User: The target is a SET domain-containing protein-lysine N-methyltransferase from a Candidatus Aenigmatarchaeota archaeon.

Target sequence: MIFAKLKVRNAAGNQKGVFAAENIENGKKMLDFPGKIVPEEKSNPLDLQISKNTVIRASSKNQIDNFLNHSCDPTACVKKKGEVFYLISIKNIKKGDEITFDYDTTDYDNKEFEFSCSCKSLKCRKMIRGFKYLDARQKKKLSRYLIPYLKRIFENQKK

Starting minibinder: MTLEEAWEKAKEYLKHRYNKKQLKLLKSIFKKAPDEKLEELVEIVKKNPDEPPEELLKKLEKVAN

Modelled complex:
């Protein structure tokens, strides 16, 4: 379900991206992630990882969440409310701004499909390879935006 | 060479130009190919560093099929 005015457009690097079609205040739901639960060992890169063992696979390849790009300085994060995962704004977003989230707040191990980030933020980690490969400082910086299963791993690693 | 070895070699050329989604699609082609074709797929990736993703896919599909 879509809760804000969003559109899919061309972004940098010959990619599609999701863009705001209205101003969106900080802390607002923008979409959820409809689909089916699939075992992580059968996952693909478009799936949303929600536990060490499970992902959500979108109902179609054209589902708008499949076009969400990574940023190391994102406009949104994924949060669980009840049994549902939502994309929530984490700053005020102007009409025309790209909607992004930090993939390392959901993916545990993405070494197989690691990629260079060119977001040009001072926060840019350069290589995006999953939460597993973040150092302790990086994990702490992301901790308030971690999806619940990664938040549990982070808290356990502090012990 | 194994699939894992071929992908690790190809990935080093791809990860700086392609995102997570594009890399997954490219690996699926390596997964389909017979093992004896894997080295040829790696060579196509190495020889085409500036190829647009869709054109690289076409070249790889021809060999993998």
């Amino acid at each position: 379900m879509i809760f804000a005015k969003l559109k899919v457009r061309n972004a940098a690097g010959n990619q599609k991206g999701v863009f705001a079609a209205e101003n969106i205040e900080n802390g607002k739901k923008m979409l959820d992630f409809p689909g089916k639960i699939v075992p992580e060992e059968k996952s693909n890169p478009l799936d949303l990882q929600i536990s060490k063992n499970t992902v959500i696979r979108a109902s179609s390849k054209n589902q708008i969440d499949n076009f969400l790009n990574h940023s190391c300085d994102p406009t949104a994060c994924v949060k669980k409310k009840g049994e549902v995962f939502y994309l929530i704004s984490i700053k005020n977003i102007k009409k025309g701004d790209e909607i992004t989230f930090d993939y390392d707040t959901t993916d545990y191990d993405n070494k197989e499909f690691e990629f260079s980030c060119s977001c040009k933020s001072l926060k840019c980690r350069k290589m995006i390879r999953g939460f597993k490969y973040l150092d302790a400082r990086q994990k702490k910086k992301l901790s308030r935006y971690l999806i619940p299963y990664l938040k549990r791993i982070f808290e356990n690693q502090k012990k | 060479m194994t699939l894992e070895e071929a992908w690790e070699k190809a990935k080093e050329y791809l990860k700086h130009r392609y995102n997570k989604k594009q890399l997954k699609l490219l690996k699926s082609i390596f997964k389909k190919a017979p093992d004896e074709k894997l080295e040829e797929l790696v060579e196509i990736v190495k020889k085409n560093p500036d190829e647009p993703p869709e054109e690289l896919l076409k070249k790889l599909e021809k060999v993998a099929n």

Expert: None of these binders has been made or tested, so all structures and binding effects are predictions.

User: The first trial puts Lys20→Phe and Lys24→Tyr in the binder's second helix. Is that a gain, a loss or neutral?

Expert: Neutral, as predicted. Neither version docks convincingly, so there are no reliable contacts to compare. The starting design remains the reference, meaning the best so far.

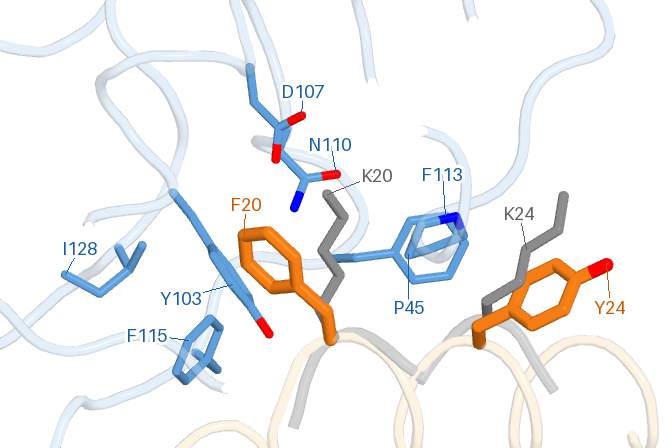
Lys20→Phe and Lys24→Tyr near target Pro45, Asp107 and Phe113, with old side chains gray, new ones orange and target residues blue. Each close-up shows one of several predicted models, with close polar atoms joined by dashes; some don't hold up in repeat predictions, and the text doesn't count them.

User: How would Lys11→His in the first helix, plus Asn19→Gln in the following loop, change engagement?

Expert: Predicted engagement strengthens greatly, and this becomes the reference. A credible pose emerges: His11 rests against target Phe113 and Glu114 and hydrogen-bonds to the Glu114 backbone, while Gln19 lies against target Gln15 and Phe115. Both side chains can combine packing with polar interactions, but their contributions cannot be separated here.

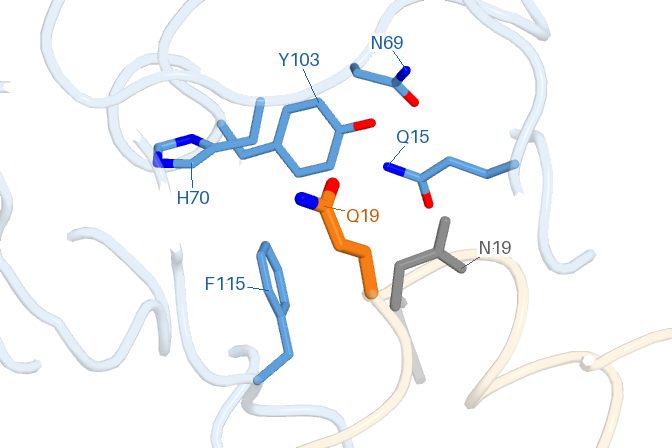
Asn19→Gln among target Gln15, Asn69, His70 and Phe115.

User: Does the loop replacement Asp50→Lys weaken or strengthen association?

Expert: Neither, in the prediction, so the reference stands. Asp50 has no consistent contact and lysine only grazes target Asn14, probably too peripheral for the charge reversal to matter.

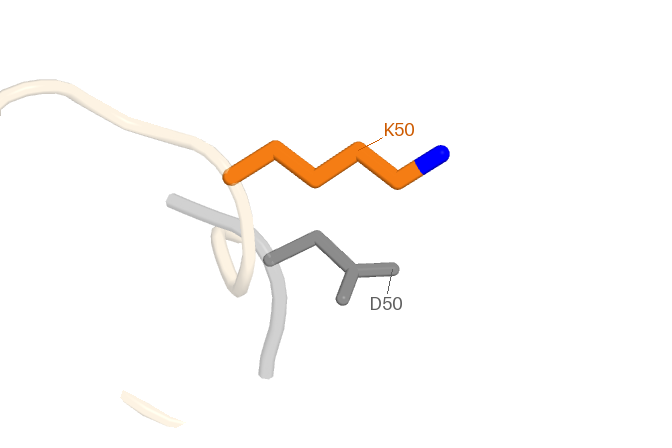
Asp50→Lys, with no target residue near enough to draw.

User: Is Tyr18→Phe in the loop, with Lys27→Tyr in the second helix, worth synthesizing for tighter binding?

Expert: No, it is predicted to bind far worse. Either ring at 18 only brushes target Phe115. Tyr27 still touches target Phe113 but cannot make lysine's salt bridge with target Glu112. The missing charge is a plausible cause, though the replacements come together.

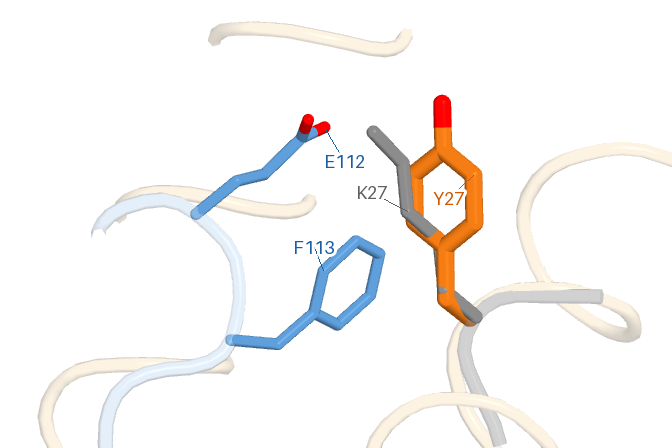
Lys27→Tyr beside target Glu112 and Phe113.

User: Is Lys27→Ala alone worse at binding than the reference?

Expert: Yes, far worse by prediction. Alanine keeps contact with target Phe113 but loses both the packing and the salt bridge with Glu112. A new contact between binder Gln22 and target Gln15 does not compensate, suggesting that lysine's reach and charge matter.

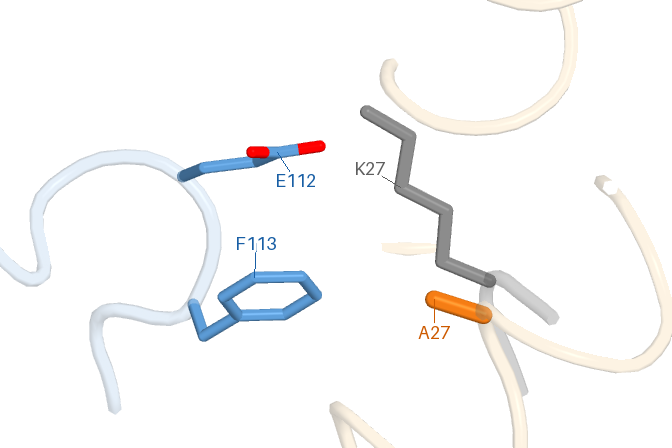
Lys27→Ala beside target Glu112 and Phe113.

User: How would you label Lys15→Asn, in the first helix, combined with Tyr18→Phe?

Expert: A large predicted loss, with no dependable pose left. Lys15 lies against target Glu114 and Met127, forms a salt bridge with Glu114 and makes a backbone-to-backbone hydrogen bond with target Ser116. Short, neutral asparagine cannot supply that bridge, but Phe18 may share the blame.

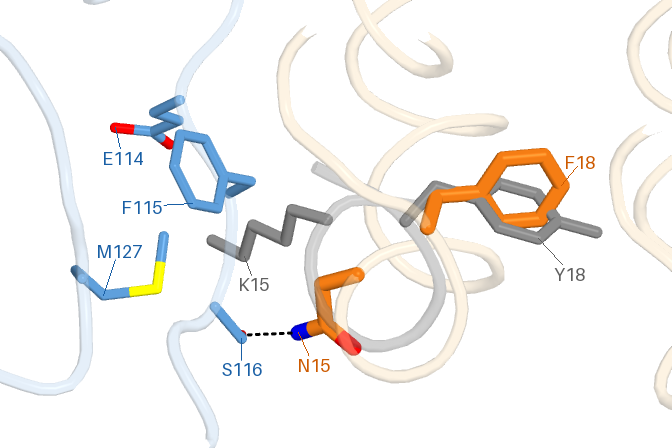
Lys15→Asn and Tyr18→Phe near target Glu114, Phe115, Ser116 and Met127.

User: What would Tyr18→Arg with Lys27→Arg do to engagement?

Expert: It weakens sharply in the prediction, and the docking becomes uncertain. Tyr18 only skims target Phe115, and arginine retains the charge that Lys27 offers target Glu112, so the old contacts do not explain the result or single out either replacement.

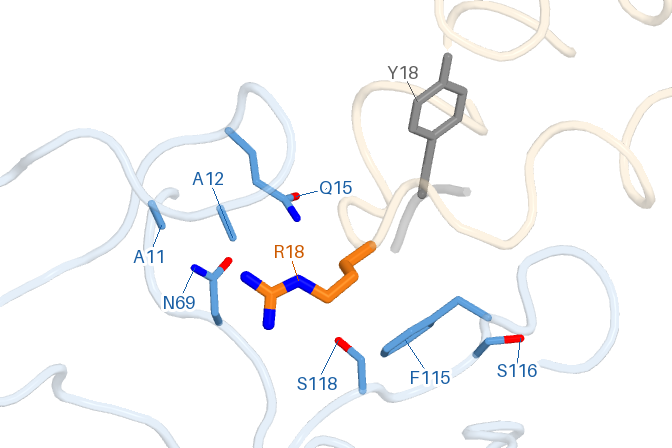
Tyr18→Arg near target Gln15, Asn69, Phe115 and Ser116.

User: Does Gln19→Arg strengthen or weaken association?

Expert: It is expected to weaken it. Both residues sit against target Gln15 and Phe115, so the contacts show no cause. The site may suit a neutral amide better than a longer, charged group.

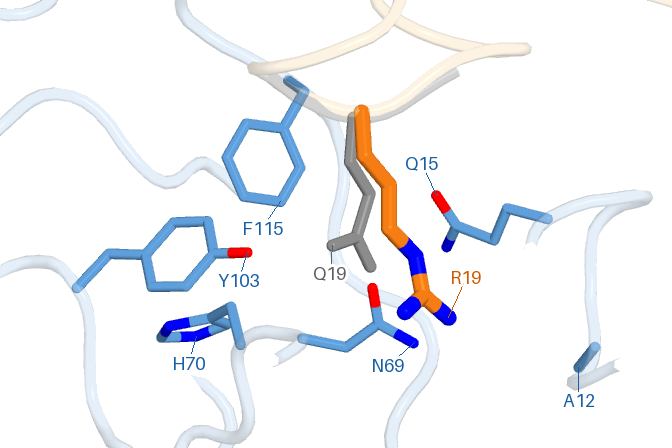
Gln19→Arg among target Gln15, Asn69, His70 and Phe115.

User: Would Lys20→Phe with Leu23→Ile, both in the second helix, be worth making?

Expert: No, predicted binding is worse. Phe20 keeps lysine's contacts with target Tyr103, Asp107, Asn110 and Phe115 and adds Phe113, but forfeits the salt bridge to Asp107. Ile23, like leucine, touches target Phe113. Elsewhere, binder Gln19 gains a hydrogen bond to target Tyr103, while binder Trp7 and Lys15 stop packing against target Phe113 and Met127, respectively. Added aromatic contact may not repay the lost charge pair, though Ile23 could also contribute.

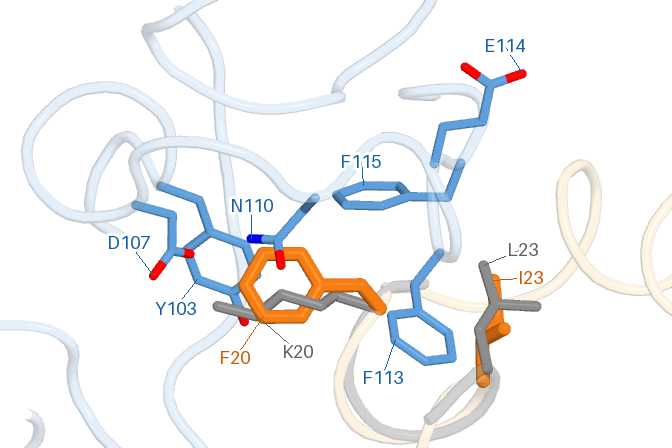
Lys20→Phe and Leu23→Ile near target Tyr103, Asp107, Phe113 and Phe115.

User: Does Glu4→Leu with His11→Phe, both in the first helix, bind worse than the reference?

Expert: Yes, the prediction is worse. Leu4 removes a negative charge near target Glu112 but makes no lasting contact. Phe11 stays against target Phe113 and Glu114, yet its ring cannot hydrogen-bond to the Glu114 backbone. Binder Trp7 and Lys15 again lose packing. Those losses may outweigh any relief from repulsion.

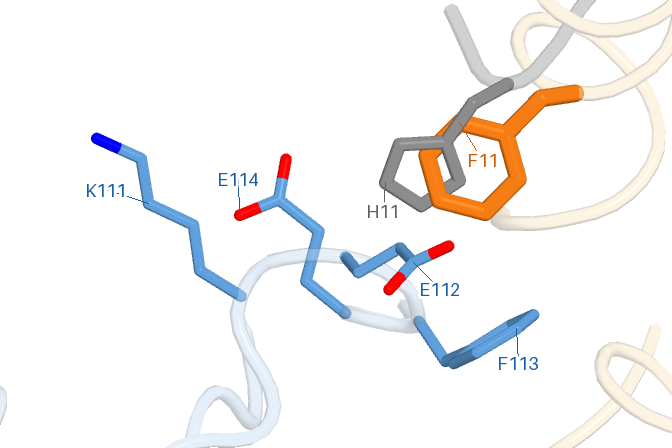
His11→Phe beside target Glu112, Phe113 and Glu114.

User: Is His11→Tyr alone a gain, a loss or neutral?

Expert: A large computed loss. Tyrosine hydrogen-bonds to the target's Glu114 backbone but no longer packs against Phe113 and Glu114. Binder Lys15 also loses its Glu114 salt bridge and Met127 contact. Of the rings tried here, only compact histidine both packs and bonds, which may explain its advantage.

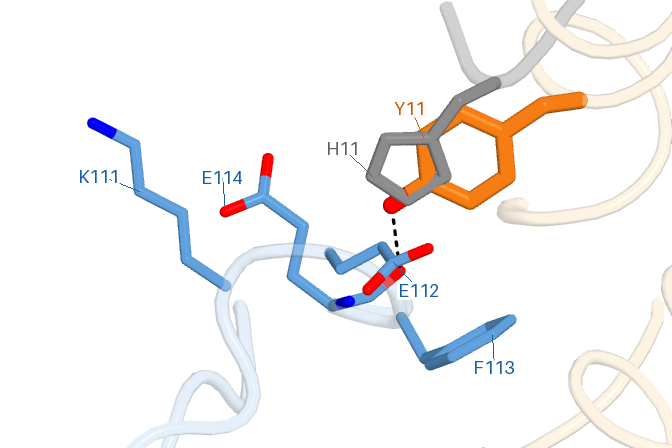
His11→Tyr beside target Glu112, Phe113 and Glu114.

User: How would Ser28→Gln in the second helix, together with Asp50→Lys, affect engagement?

Expert: It strengthens predicted engagement, and both replacements enter the reference. Serine has no stable contact, whereas the longer glutamine reaches target Pro45. Binder Gln19 also gains a backbone hydrogen bond to target Gln15, while Lys50 just brushes target Asn14. Since Asp50→Lys alone is neutral, Gln28 is the likelier source of the gain.

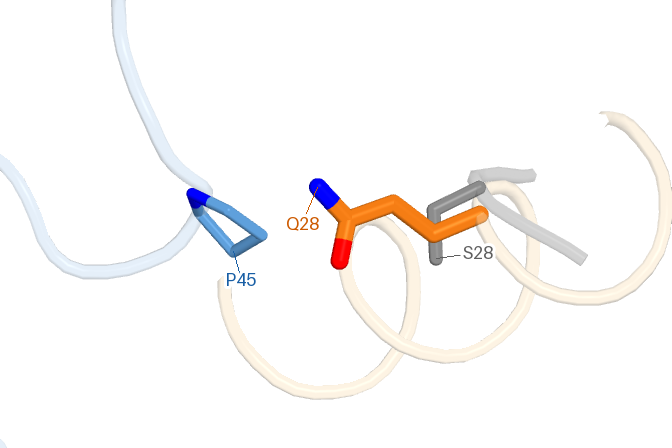
Ser28→Gln beside target Pro45.

User: Does Pro53→His, in the fourth helix, weaken or strengthen association?

Expert: It strengthens it in the prediction and is carried forward. Proline rests against target Asn14, while histidine forms a backbone-to-backbone hydrogen bond with it. Replacing proline frees a backbone NH, which may help, provided the new side chain also suits the site.

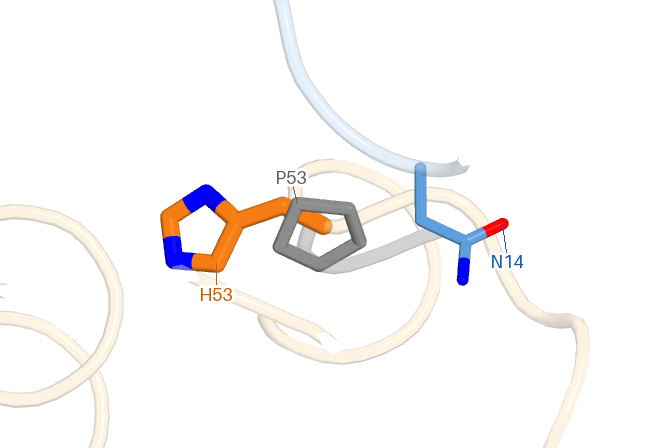
Pro53→His beside target Asn14.

User: On this reference, is Tyr18→Phe with Lys27→Tyr worth synthesizing?

Expert: No, it is still expected to bind worse. Position 18 now packs against target Asn14 with either ring. Tyr27 keeps target Phe113 but again sacrifices the Glu112 salt bridge, the likelier cause given the alanine result.

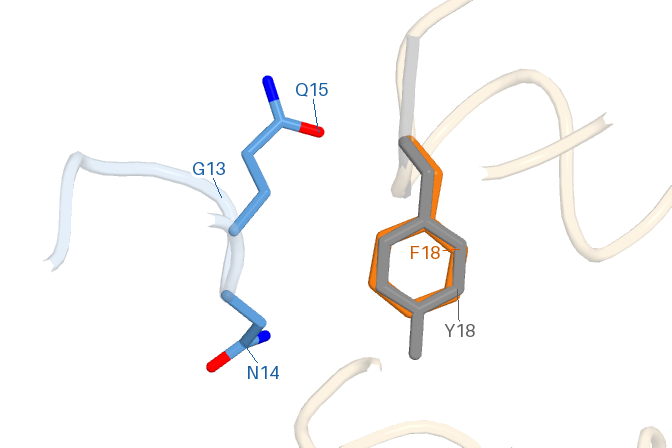
Tyr18→Phe near target Gly13, Asn14 and Gln15.

User: Is Leu23→His worse than the reference?

Expert: Yes, predicted binding is far worse. Both residues touch target Phe113, but a polar ring probably suits that surface less well than leucine. Neighboring contacts shift too: binder Lys20 stops packing against target Asp107, and binder Lys21 loses its hydrogen bond to the target's Asn66 backbone. New packing by binder Lys15, Lys20 and Lys24 does not offset this.

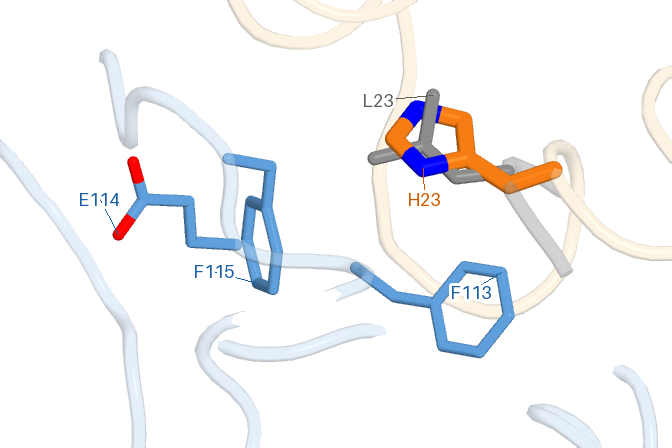
Leu23→His near target Phe113, Glu114 and Phe115.

User: Which label fits Leu25→Met, in the second helix?

Expert: Neutral, by prediction, so Leu25 stays. Both side chains lie against target Pro45, which seems to accept either hydrophobic shape.

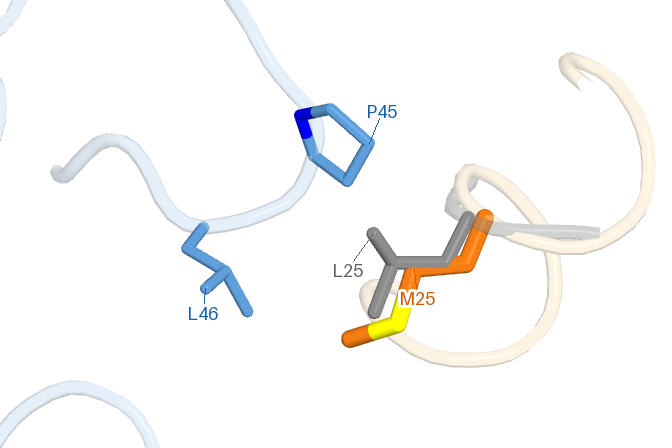
Leu25→Met beside target Pro45 and Leu46.

User: How would His53→Asp change engagement?

Expert: Modelled engagement weakens greatly. Aspartate loses the backbone hydrogen bond with target Asn14 and hardly contacts it, and binder Gln19 loses its hold on target Gln15. New contacts from binder Lys15 and Lys21 do not rescue it. Aspartate also has a backbone NH, so removing proline is apparently not enough.

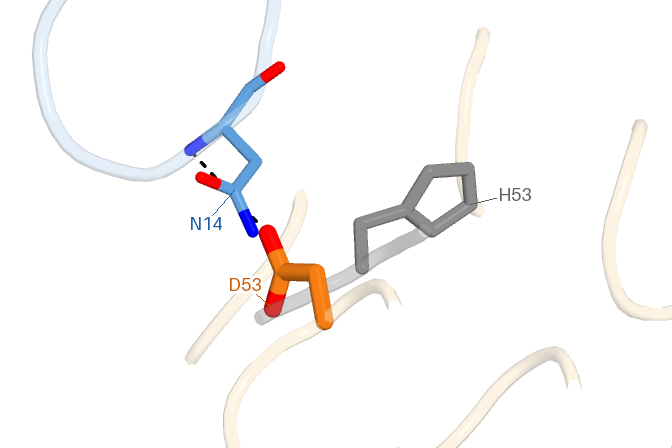
His53→Asp near target Asn14, with the old binder overlaid on the new pose.

User: Which design is best overall?

Expert: The reference carrying Lys11→His, Asn19→Gln, Ser28→Gln, Asp50→Lys and Pro53→His. Its predicted binding is far better than the start's, and its interface is confidently modelled.

Final sequence: MTLEEAWEKAHEYLKHRYQKKQLKLLKQIFKKAPDEKLEELVEIVKKNPKEPHEELLKKLEKVAN

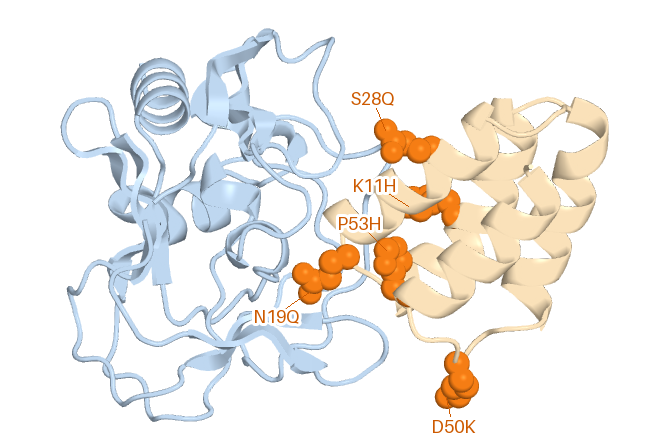
The final complex, with the target pale blue, the binder pale orange and the changed side chains as orange spheres.

User: What does this target want from a binder?

Expert: The predictions favor positive side chains facing its acidic loop: binder Lys27 at target Glu112 has the clearest support, followed by Lys20 at Asp107 and Lys15 at Glu114, which are changed only in pairs. Around target Phe113, they favor hydrophobic Leu23 and a compact ring that packs and hydrogen-bonds, His11. Neutral Gln19 suits target Gln15 and Phe115, and His53 suits target Asn14. Target Pro45 takes leucine or methionine at binder position 25 and appears to reward glutamine's reach at 28. Binder Trp7, His16, Lys21 and Glu54 add modelled polar contacts that no trial probes directly.

The predictions argue against neutralizing the salt-bridging lysines, larger rings at 11, arginine at 19, histidine at 23 and aspartate at 53. Every variant replacing Tyr18 also fares worse, though that position is never changed alone.